The target was an ASCH domain-containing protein from Bacillaceae.

Target sequence: MKEALVEAFWERAKRAKGIKADNYYEAFSFGGSSADELARLVLDQEKTATCSALPLYEIEQQPLPEPGAYSIVLAENGSPLAVIETTRVSIMKMEDVPEDFALAEGEGGYEKWWADHEAFFKQELSQYGLRFDPSLKLVCERFLLVYTEGPAL

Starting binder: NEEEKALYRIFYHFYLRQYKQQLNGPPKEFKERLAEVKDEKEREELVAAFIEERKESMKRIKKAAKEAAEKALEAALQ

The predicted pose of the binder on its target:
């Protein structure tokens, strides 16, 4: 069971890094172009930010992340790759996202960030009949890589 | 205790994943109905009702996964 692998990984991370938290907030894989490519950017510390559509938190009945929370980044196949710590959470309209945040997502320049996210959010929102608009509120997170087990990566 | 918490999370995420898979994906019929509705207010009402139903389904699924995980943990500790 992949769930058991995730829990064992979390326990190893807690021991290795002296993490005091009992639980992690979420185990997830990145959406968009490729979960594995985005996870590699996190492992390489080129990606230190991520954003998601605020309406989906309501639909999924998921609480918002908070600074200090730990999350587990999964590969596309569900294997645990990294522990990250959320350091900042901001809710802002997509049209208001500053360039430095877009660059921190590690996916290229601001124009590429916009095009990729517009396409992604349009597809995601369409599943609920929702239309994309640049005023879409995003949950914007900054984070730090805390733990990984792949030194040769 | 840490081991019991970890076992609970394994059961919870297992049942959550299983129950979420039973929640239908993007409903083709819903998209077809949206394409047929011409009045924007009617369209907005249809979307809002679907979103409310999906929120309620997620609440039920999470409650069911929590209950199943608690029962599985009790059985595992006997």
């Amino acid at each position: 069971m992949k769930e058991a692998l995730v829990e064992a990984f979390w326990e190893r991370a807690k021991r290795a890094k002296g993490i005091k938290a009992d639980n992690y907030y979420e185990a997830f894989s990145f959406g968009g172009s490729s979960a594995d490519e985005l996870a590699r950017l996190v492992l390489d510390q080129e990606k230190t930010a991520t954003c998601s559509a605020l309406p989906l938190y309501e639909i999924e009945q998921q609480p918002l992340p908070e600074p200090g929370a730990y999350s587990i980044v999964l590969a596309e196949n569900g294997s645990p790759l990294a522990v990250i710590e959320t350091t900042r959470v901001s809710i802002m309209k997509m049209e208001d996202v500053p360039e430095d945040f877009a660059l921190a997502e590690g996916e290229g320049g601001y124009e590429k960030w916009w095009a990729d996210h517009e396409a992604f959010f349009k597809q995601e929102l369409s599943q609920y009949g929702l239309r994309f608009d640049p005023s879409l509120k995003l949950v914007c997170e900054r984070f730090l890589l805390v733990y990984t087990e792949g030194p040769a990566l | 205790n840490e081991e019991e918490k970890a076992l609970y999370r394994i059961f919870y995420h297992f049942y959550l994943r299983q129950y979420k898979q039973q929640l239908n994906g993007p409903p083709k019929e819903f998209k077809e109905r949206l394409a047929e509705v011409k009045d924007e207010k009617e369209r907005e009402e249809l979307v809002a009702a679907f979103i409310e139903e999906r929120k309620e389904s997620m609440k039920r699924i999470k409650k069911a996964a929590k209950e199943a995980a608690e029962k599985a943990l009790e059985a595992a500790l006997q």

All structures and outcomes here were computed, and none was checked by experiment.

The first mutant had tyrosine in place of the binder's Lys59, which lay against the target's Gln61. The swap was predicted to be harmless but no help, so the starting design remained the incumbent. The ring only grazed Gln61, apparently adding nothing.

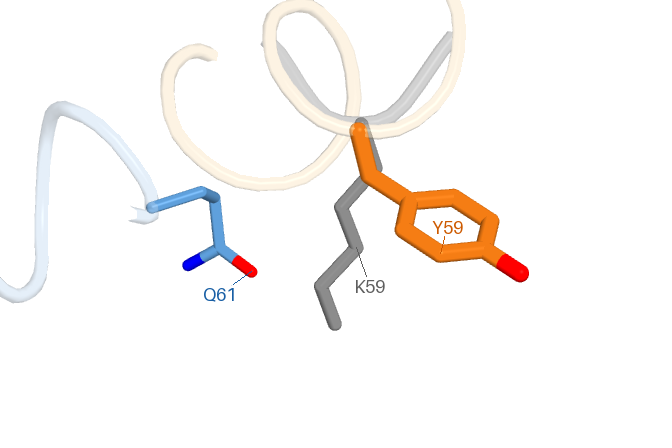
Tyrosine in place of Lys59 beside the target's Gln61, with the old side chain gray, the new one orange and target residues blue. These views use one predicted model apiece and draw its polar contacts as dashes; a bond that most other predictions lack is treated as absent in the text.

The next mutant put serine in place of Ile10, glycine in place of Pro26 and valine in place of Arg54. On the target, Ile10 had touched Glu3, Ala4 and Glu7, Pro26 had met Gln127, and Arg54 had met Ile59. It ranked far worse and could not be placed reliably. Losing the isoleucine's nonpolar bulk was one plausible cause.

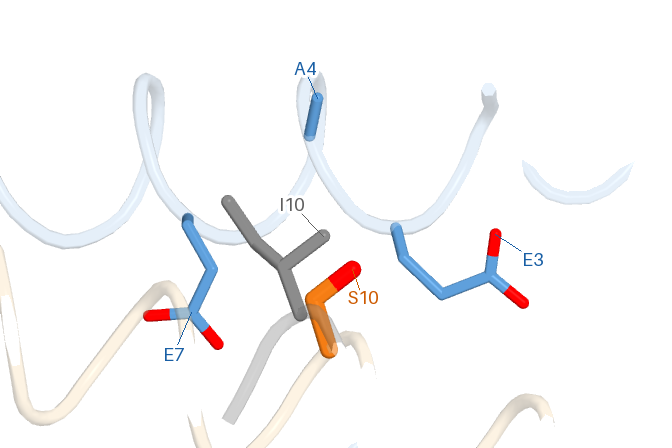
Serine in place of Ile10, overlaid on the earlier pose, with the target's Glu3, Ala4 and Glu7.

Phenylalanine was tried in place of Glu40, the salt-bridge partner of the target's Arg131. This single swap was predicted to be very harmful, leaving no dependable pose. The charge pair probably helped locate the binder's second helix.

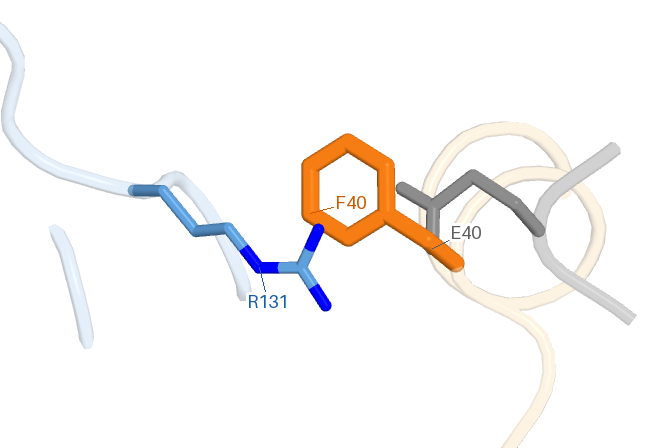
Phenylalanine in place of Glu40, overlaid on the earlier pose, with the target's Arg131.

Tyrosine in place of Arg9 came with leucine in place of both Ile10 and Met58. Arg9 had formed salt bridges with the target's Glu7 and Glu11 and a hydrogen bond with its Asn23; Ile10 sat on the same target helix, and Met58 on the target's Glu60. The mutant ranked far worse, and its placement was uncertain. Removing a positive charge from an acidic patch was the likeliest fault, though it was not tested alone.

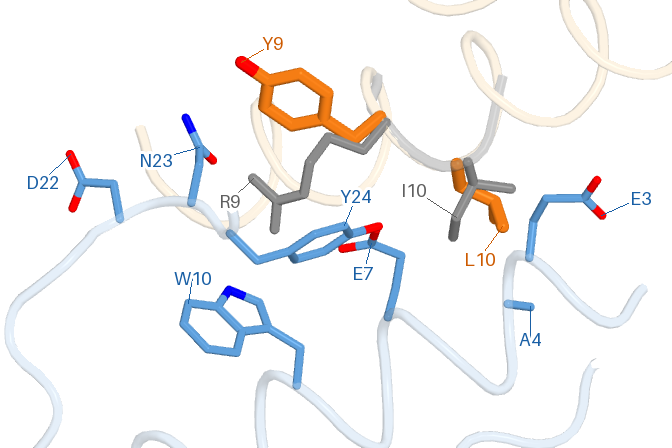
Tyrosine in place of Arg9 and leucine in place of Ile10, overlaid on the earlier pose, with target residues including Glu3, Glu7 and Asn23.

Another mutant carried valine in place of Ala6, methionine in place of Phe30 and tyrosine in place of Phe50. Ala6 had brushed the target's Glu7 and Glu11, Phe30 had brushed its Tyr128 and Gly129, and Phe50 had rested on Tyr128. The set was predicted to be very harmful. The binder shifted: Val6 grazed the target's Asp22, Met30 lost steady contact, and Tyr50 met the target's Ile59 and Tyr128. New salt bridges elsewhere did not compensate, perhaps because the fit around Tyr128 had been disturbed.

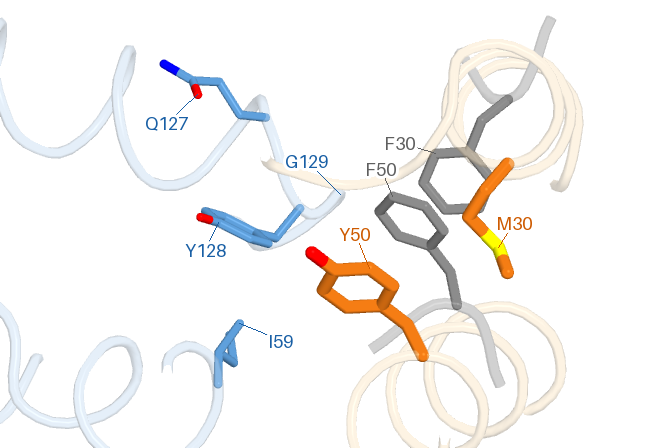
Tyrosine in place of Phe50 and methionine in place of Phe30, with the target's Ile59, Gln127, Tyr128 and Gly129.

Asparagine in place of His13 was combined with threonine in place of Val37 and proline in place of Glu40. His13 had skimmed the target's Glu3, Glu7 and Tyr24, Val37 had no lasting contact, and Glu40 held the target's Arg131. This ranked far worse, with no trustworthy pose. The salt bridge was again removed, and proline may also have strained the helix.

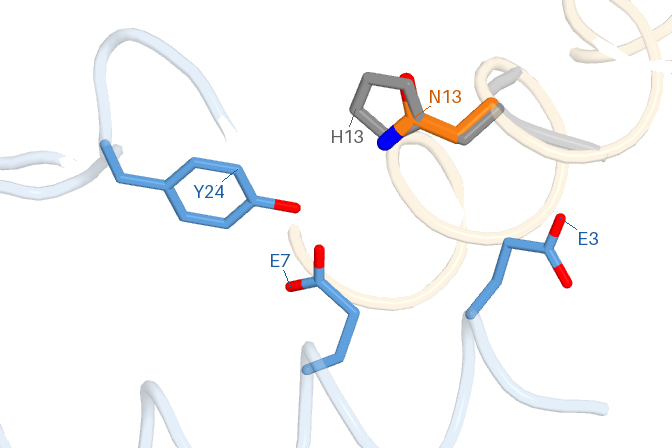
Asparagine in place of His13, overlaid on the earlier pose, with the target's Glu3, Glu7 and Tyr24.

Next came tyrosine in place of both His13 and Val47, and tryptophan in place of Ile51. Besides His13's light contacts, Val47 had covered the target's Gly129 and Leu130, and Ile51 its Ile59, Tyr128 and Leu130. The prediction was of great harm, and no clear pose emerged. Large rings probably crowded a patch that compact side chains had fitted.

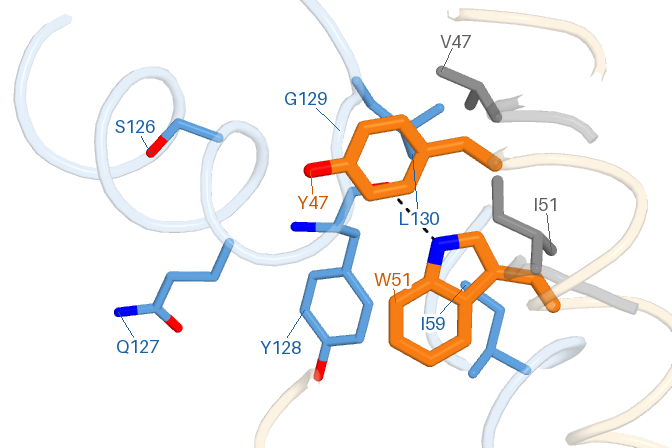
Tryptophan in place of Ile51 and tyrosine in place of Val47, with target residues including Ile59, Tyr128, Gly129 and Leu130.

Isoleucine was then put in place of Arg17, Leu34 and Phe50. These had, respectively, paired with the target's Glu3, grazed its Gly129 and leaned on its Tyr128. The mutant ranked far worse and lacked a settled position. Losing either the salt bridge or the aromatic contact could have been responsible.

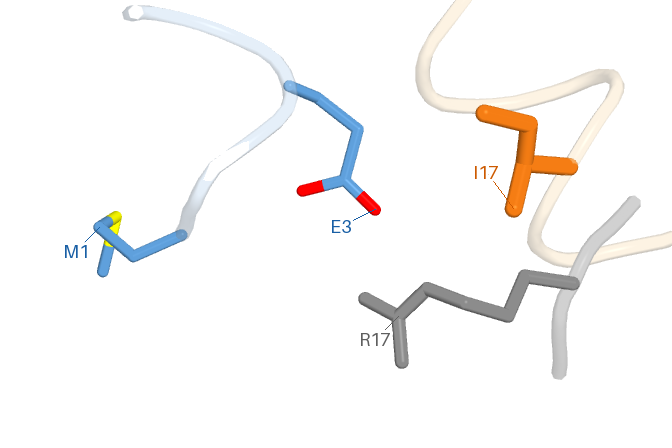
Isoleucine in place of Arg17, with the target's Met1 and Glu3.

Tyrosine went in place of Phe14, which rested on the target's Met1. The swap was predicted to be helpful, and this mutant became the incumbent. Tyr14 kept Met1 and also reached the target's Glu3, while the binder's Glu2 drew away from the target's Glu11 and Lys14. A ring with a polar tip plausibly suited a spot where methionine bordered an acid.

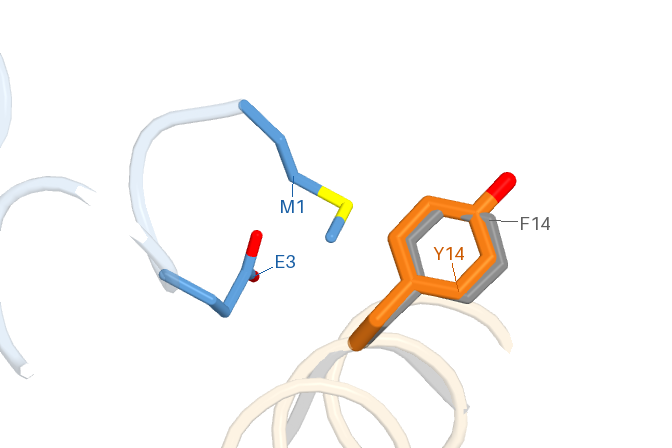
Tyrosine in place of Phe14, with the target's Met1 and Glu3.

That design received isoleucine in place of Lys5, phenylalanine in place of Ala6 and methionine in place of Arg17. Lys5 and Ala6 had lightly touched the target's Asp22 and Glu7, and Arg17 had paired with its Glu3, though near its Lys2. The result ranked far worse, without a credible pose. Trading positive charges for nonpolar bulk probably suited this acidic face poorly.

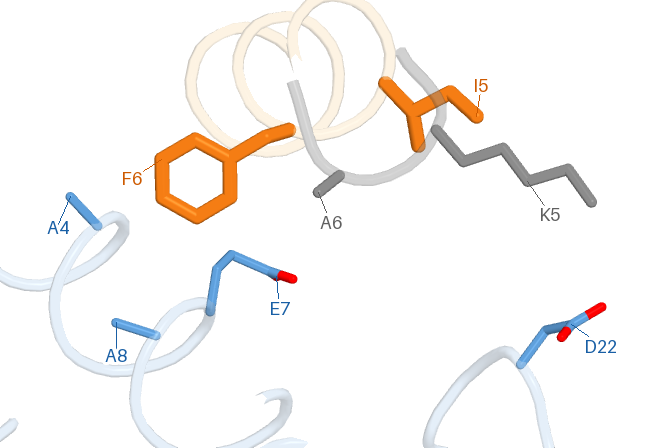
Phenylalanine in place of Ala6 and isoleucine in place of Lys5, with the target's Ala4, Glu7, Ala8 and Asp22.

Lysine was tried in place of Glu32, which had no regular contact with the target. The swap was predicted to be very harmful. Lys32 made no contact either, and although the binder's Ile51 left the target's Tyr128, the contacts did not explain so large a drop.

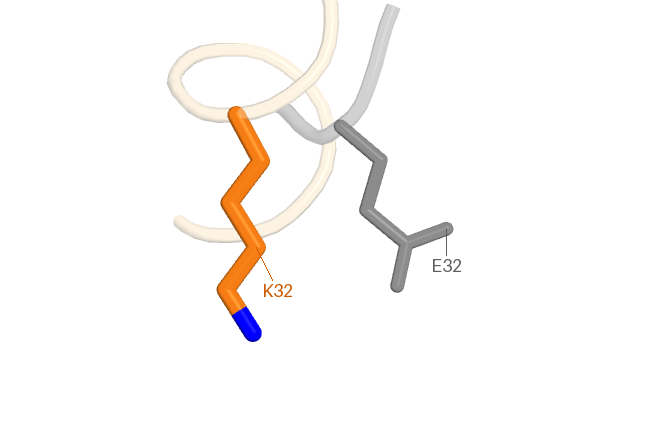
Lysine in place of Glu32, with no target residue near enough to draw.

The following mutant had glutamate in place of Arg17, leucine in place of Lys20 and histidine in place of Arg43. Arg17 and Lys20 had formed salt bridges with the target's Glu3 and Glu60, while Arg43 had hydrogen-bonded to the backbone of its Gly129 and lain along its Arg131. It ranked far worse. The binder adopted a different pose, with Glu17 against the target's like-charged Glu149, Leu20 on its Thr148 and Glu149, and His43 on its Arg88. The lost polar contacts had presumably helped specify the original site.

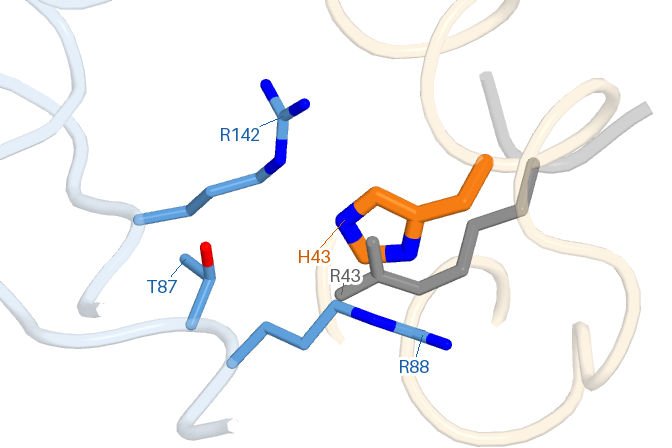
Histidine in place of Arg43, with the old binder overlaid on the new pose, near the target's Thr87, Arg88 and Arg142.

Asparagine in place of His13 and lysine in place of Glu32 returned, alongside methionine in place of Pro27. Only His13 had touched the target, and lightly. Together they were predicted to be harmless, and the incumbent stayed. Asn13 kept the faint contacts, Lys32 made none, and Met27 reached the target's Tyr128. Elsewhere the binder's Arg54 paired with the target's Glu60, while Pro26 lost the target's Gln127 and Ile51 lost Tyr128. The other swaps may have offset the cost of Lys32.

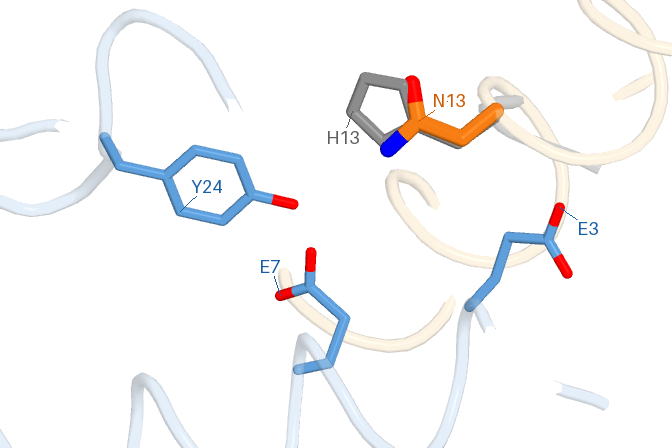
Asparagine in place of His13, with the target's Glu3, Glu7 and Tyr24.

Lysine in place of Phe30 was joined by tyrosine in place of both Val47 and Lys59. Phe30 had lain on the target's Tyr128, Val47 on its Gly129 and Leu130, and Lys59 on its Gln61. The mutant ranked far worse and found no reliable pose. Since Tyr59 had been tolerated before, suspicion fell on the added charge and bulk around the target's Tyr128 and Gly129.

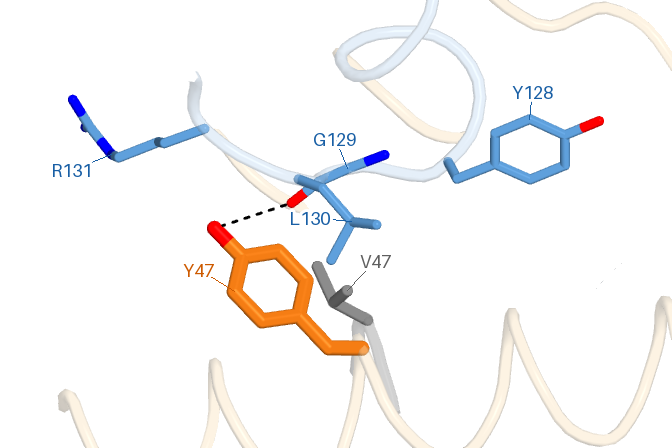
Tyrosine in place of Val47, with the target's Tyr128, Gly129, Leu130 and Arg131.

Then came glutamine in place of Lys31, leucine in place of Glu36 and valine in place of Arg54. Lys31 and Glu36 had no steady contacts, and Arg54 by now only brushed the target's Ile59 and Tyr128. This mutant ranked better and became the incumbent. Gln31 hydrogen-bonded to the target's backbone at Ser126 and Gln127, Val54 settled against Ile59 and Tyr128, and Leu36 stayed clear. Either the amide at the end of a target helix or the closer nonpolar fit could have helped. Valine's earlier poor showing probably owed more to its companion swaps.

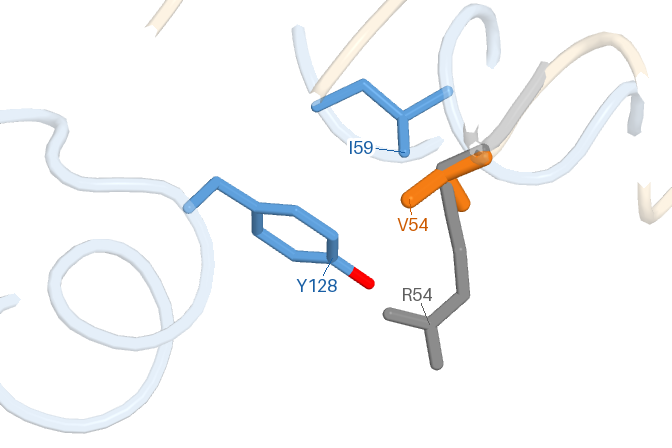
Valine in place of Arg54, with the target's Ile59 and Tyr128.

On this background, lysine went in place of Arg43, isoleucine in place of Val54 and asparagine in place of Lys55. Arg43 had held the target's Gly129 backbone, Val54 had met its Ile59 and Tyr128, and Lys55 its Glu58 and Ile59. The combination was predicted to be very harmful, and the pose became uncertain. Lysine may have been unable to reproduce arginine's hydrogen bonding, but the other swaps could equally have spoiled the fit.

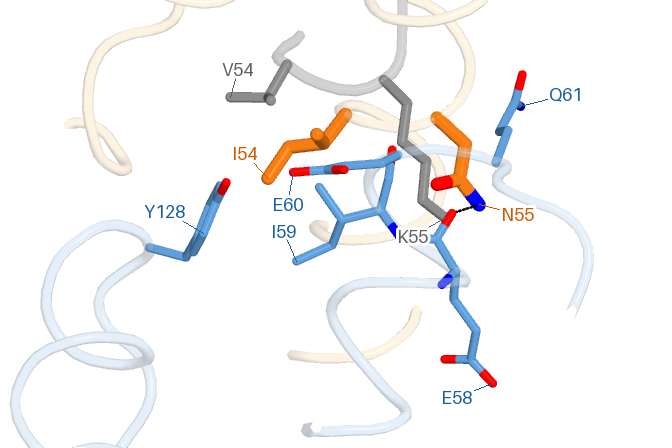
Asparagine in place of Lys55 and isoleucine in place of Val54, with target residues including Glu58, Ile59 and Tyr128.

Serine in place of Glu2 was tried with asparagine in place of His13 and methionine in place of Pro27. Glu2 had sat near the target's like-charged Asp22, His13 had grazed its Glu3 and Tyr24, and Pro27 had no stable contact. The mutant ranked better and took over as incumbent. Ser2 stayed off the target, Asn13 kept the light contacts, and Met27 lay on the target's Gln127 and Tyr128. Relieved repulsion and added packing may have outweighed the lost salt bridge between the binder's Arg9 and the target's Glu11.

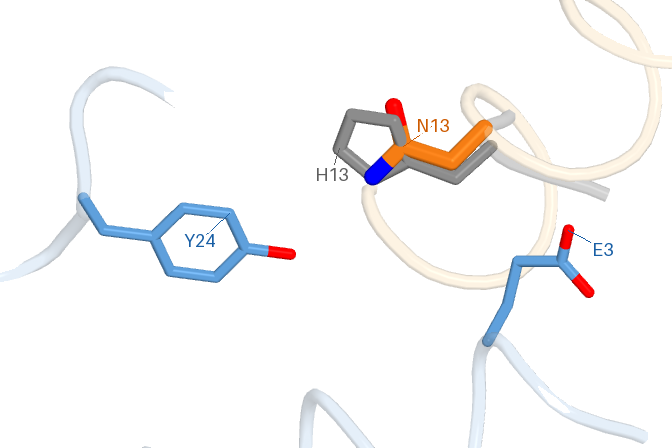
Asparagine in place of His13, with the target's Glu3 and Tyr24.

That mutant was the best overall, carrying Ser2, Asn13, Tyr14, Met27, Gln31, Leu36 and Val54. It ranked far better than the start, with a confidently predicted interface.

Final binder: NSEEKALYRIFYNYYLRQYKQQLNGPMKEFQERLALVKDEKEREELVAAFIEEVKESMKRIKKAAKEAAEKALEAALQ

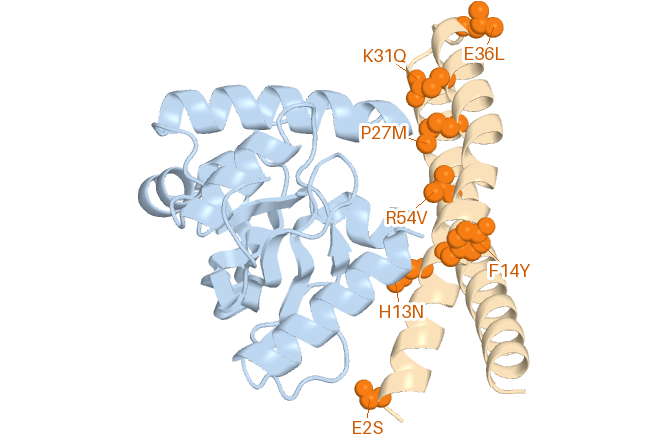
The final complex, with the target pale blue, the binder pale orange and side chains differing from the start as orange spheres.

The predictions favored a binder that met the target's acidic Glu3, Glu7 and Asp22 with Arg17, Arg9 and Lys5, while Ile10 and Tyr14 covered the target's Met1 and its neighbors. Around the target's Ile59, Tyr128 and Leu130, they favored nonpolar side chains: Met27, Phe30 and Phe50, with compact Val47, Ile51 and Val54. At the rim, the binder's Glu40 paired with the target's Arg131, Gln31 and Arg43 hydrogen-bonded to target backbone, and Lys55, Met58, Lys59 and Lys62 lined the target's Glu58 to Gln61.

Single swaps supported only tyrosine at binder position 14, keeping Glu40 and, less clearly, keeping Glu32; the other preferences were inferred from grouped swaps and modelled contacts. The predictions disfavored mutants that removed Arg9, Arg17, Glu40 or Arg43, put large rings at positions 47 and 51, or gave up Phe30 or Phe50.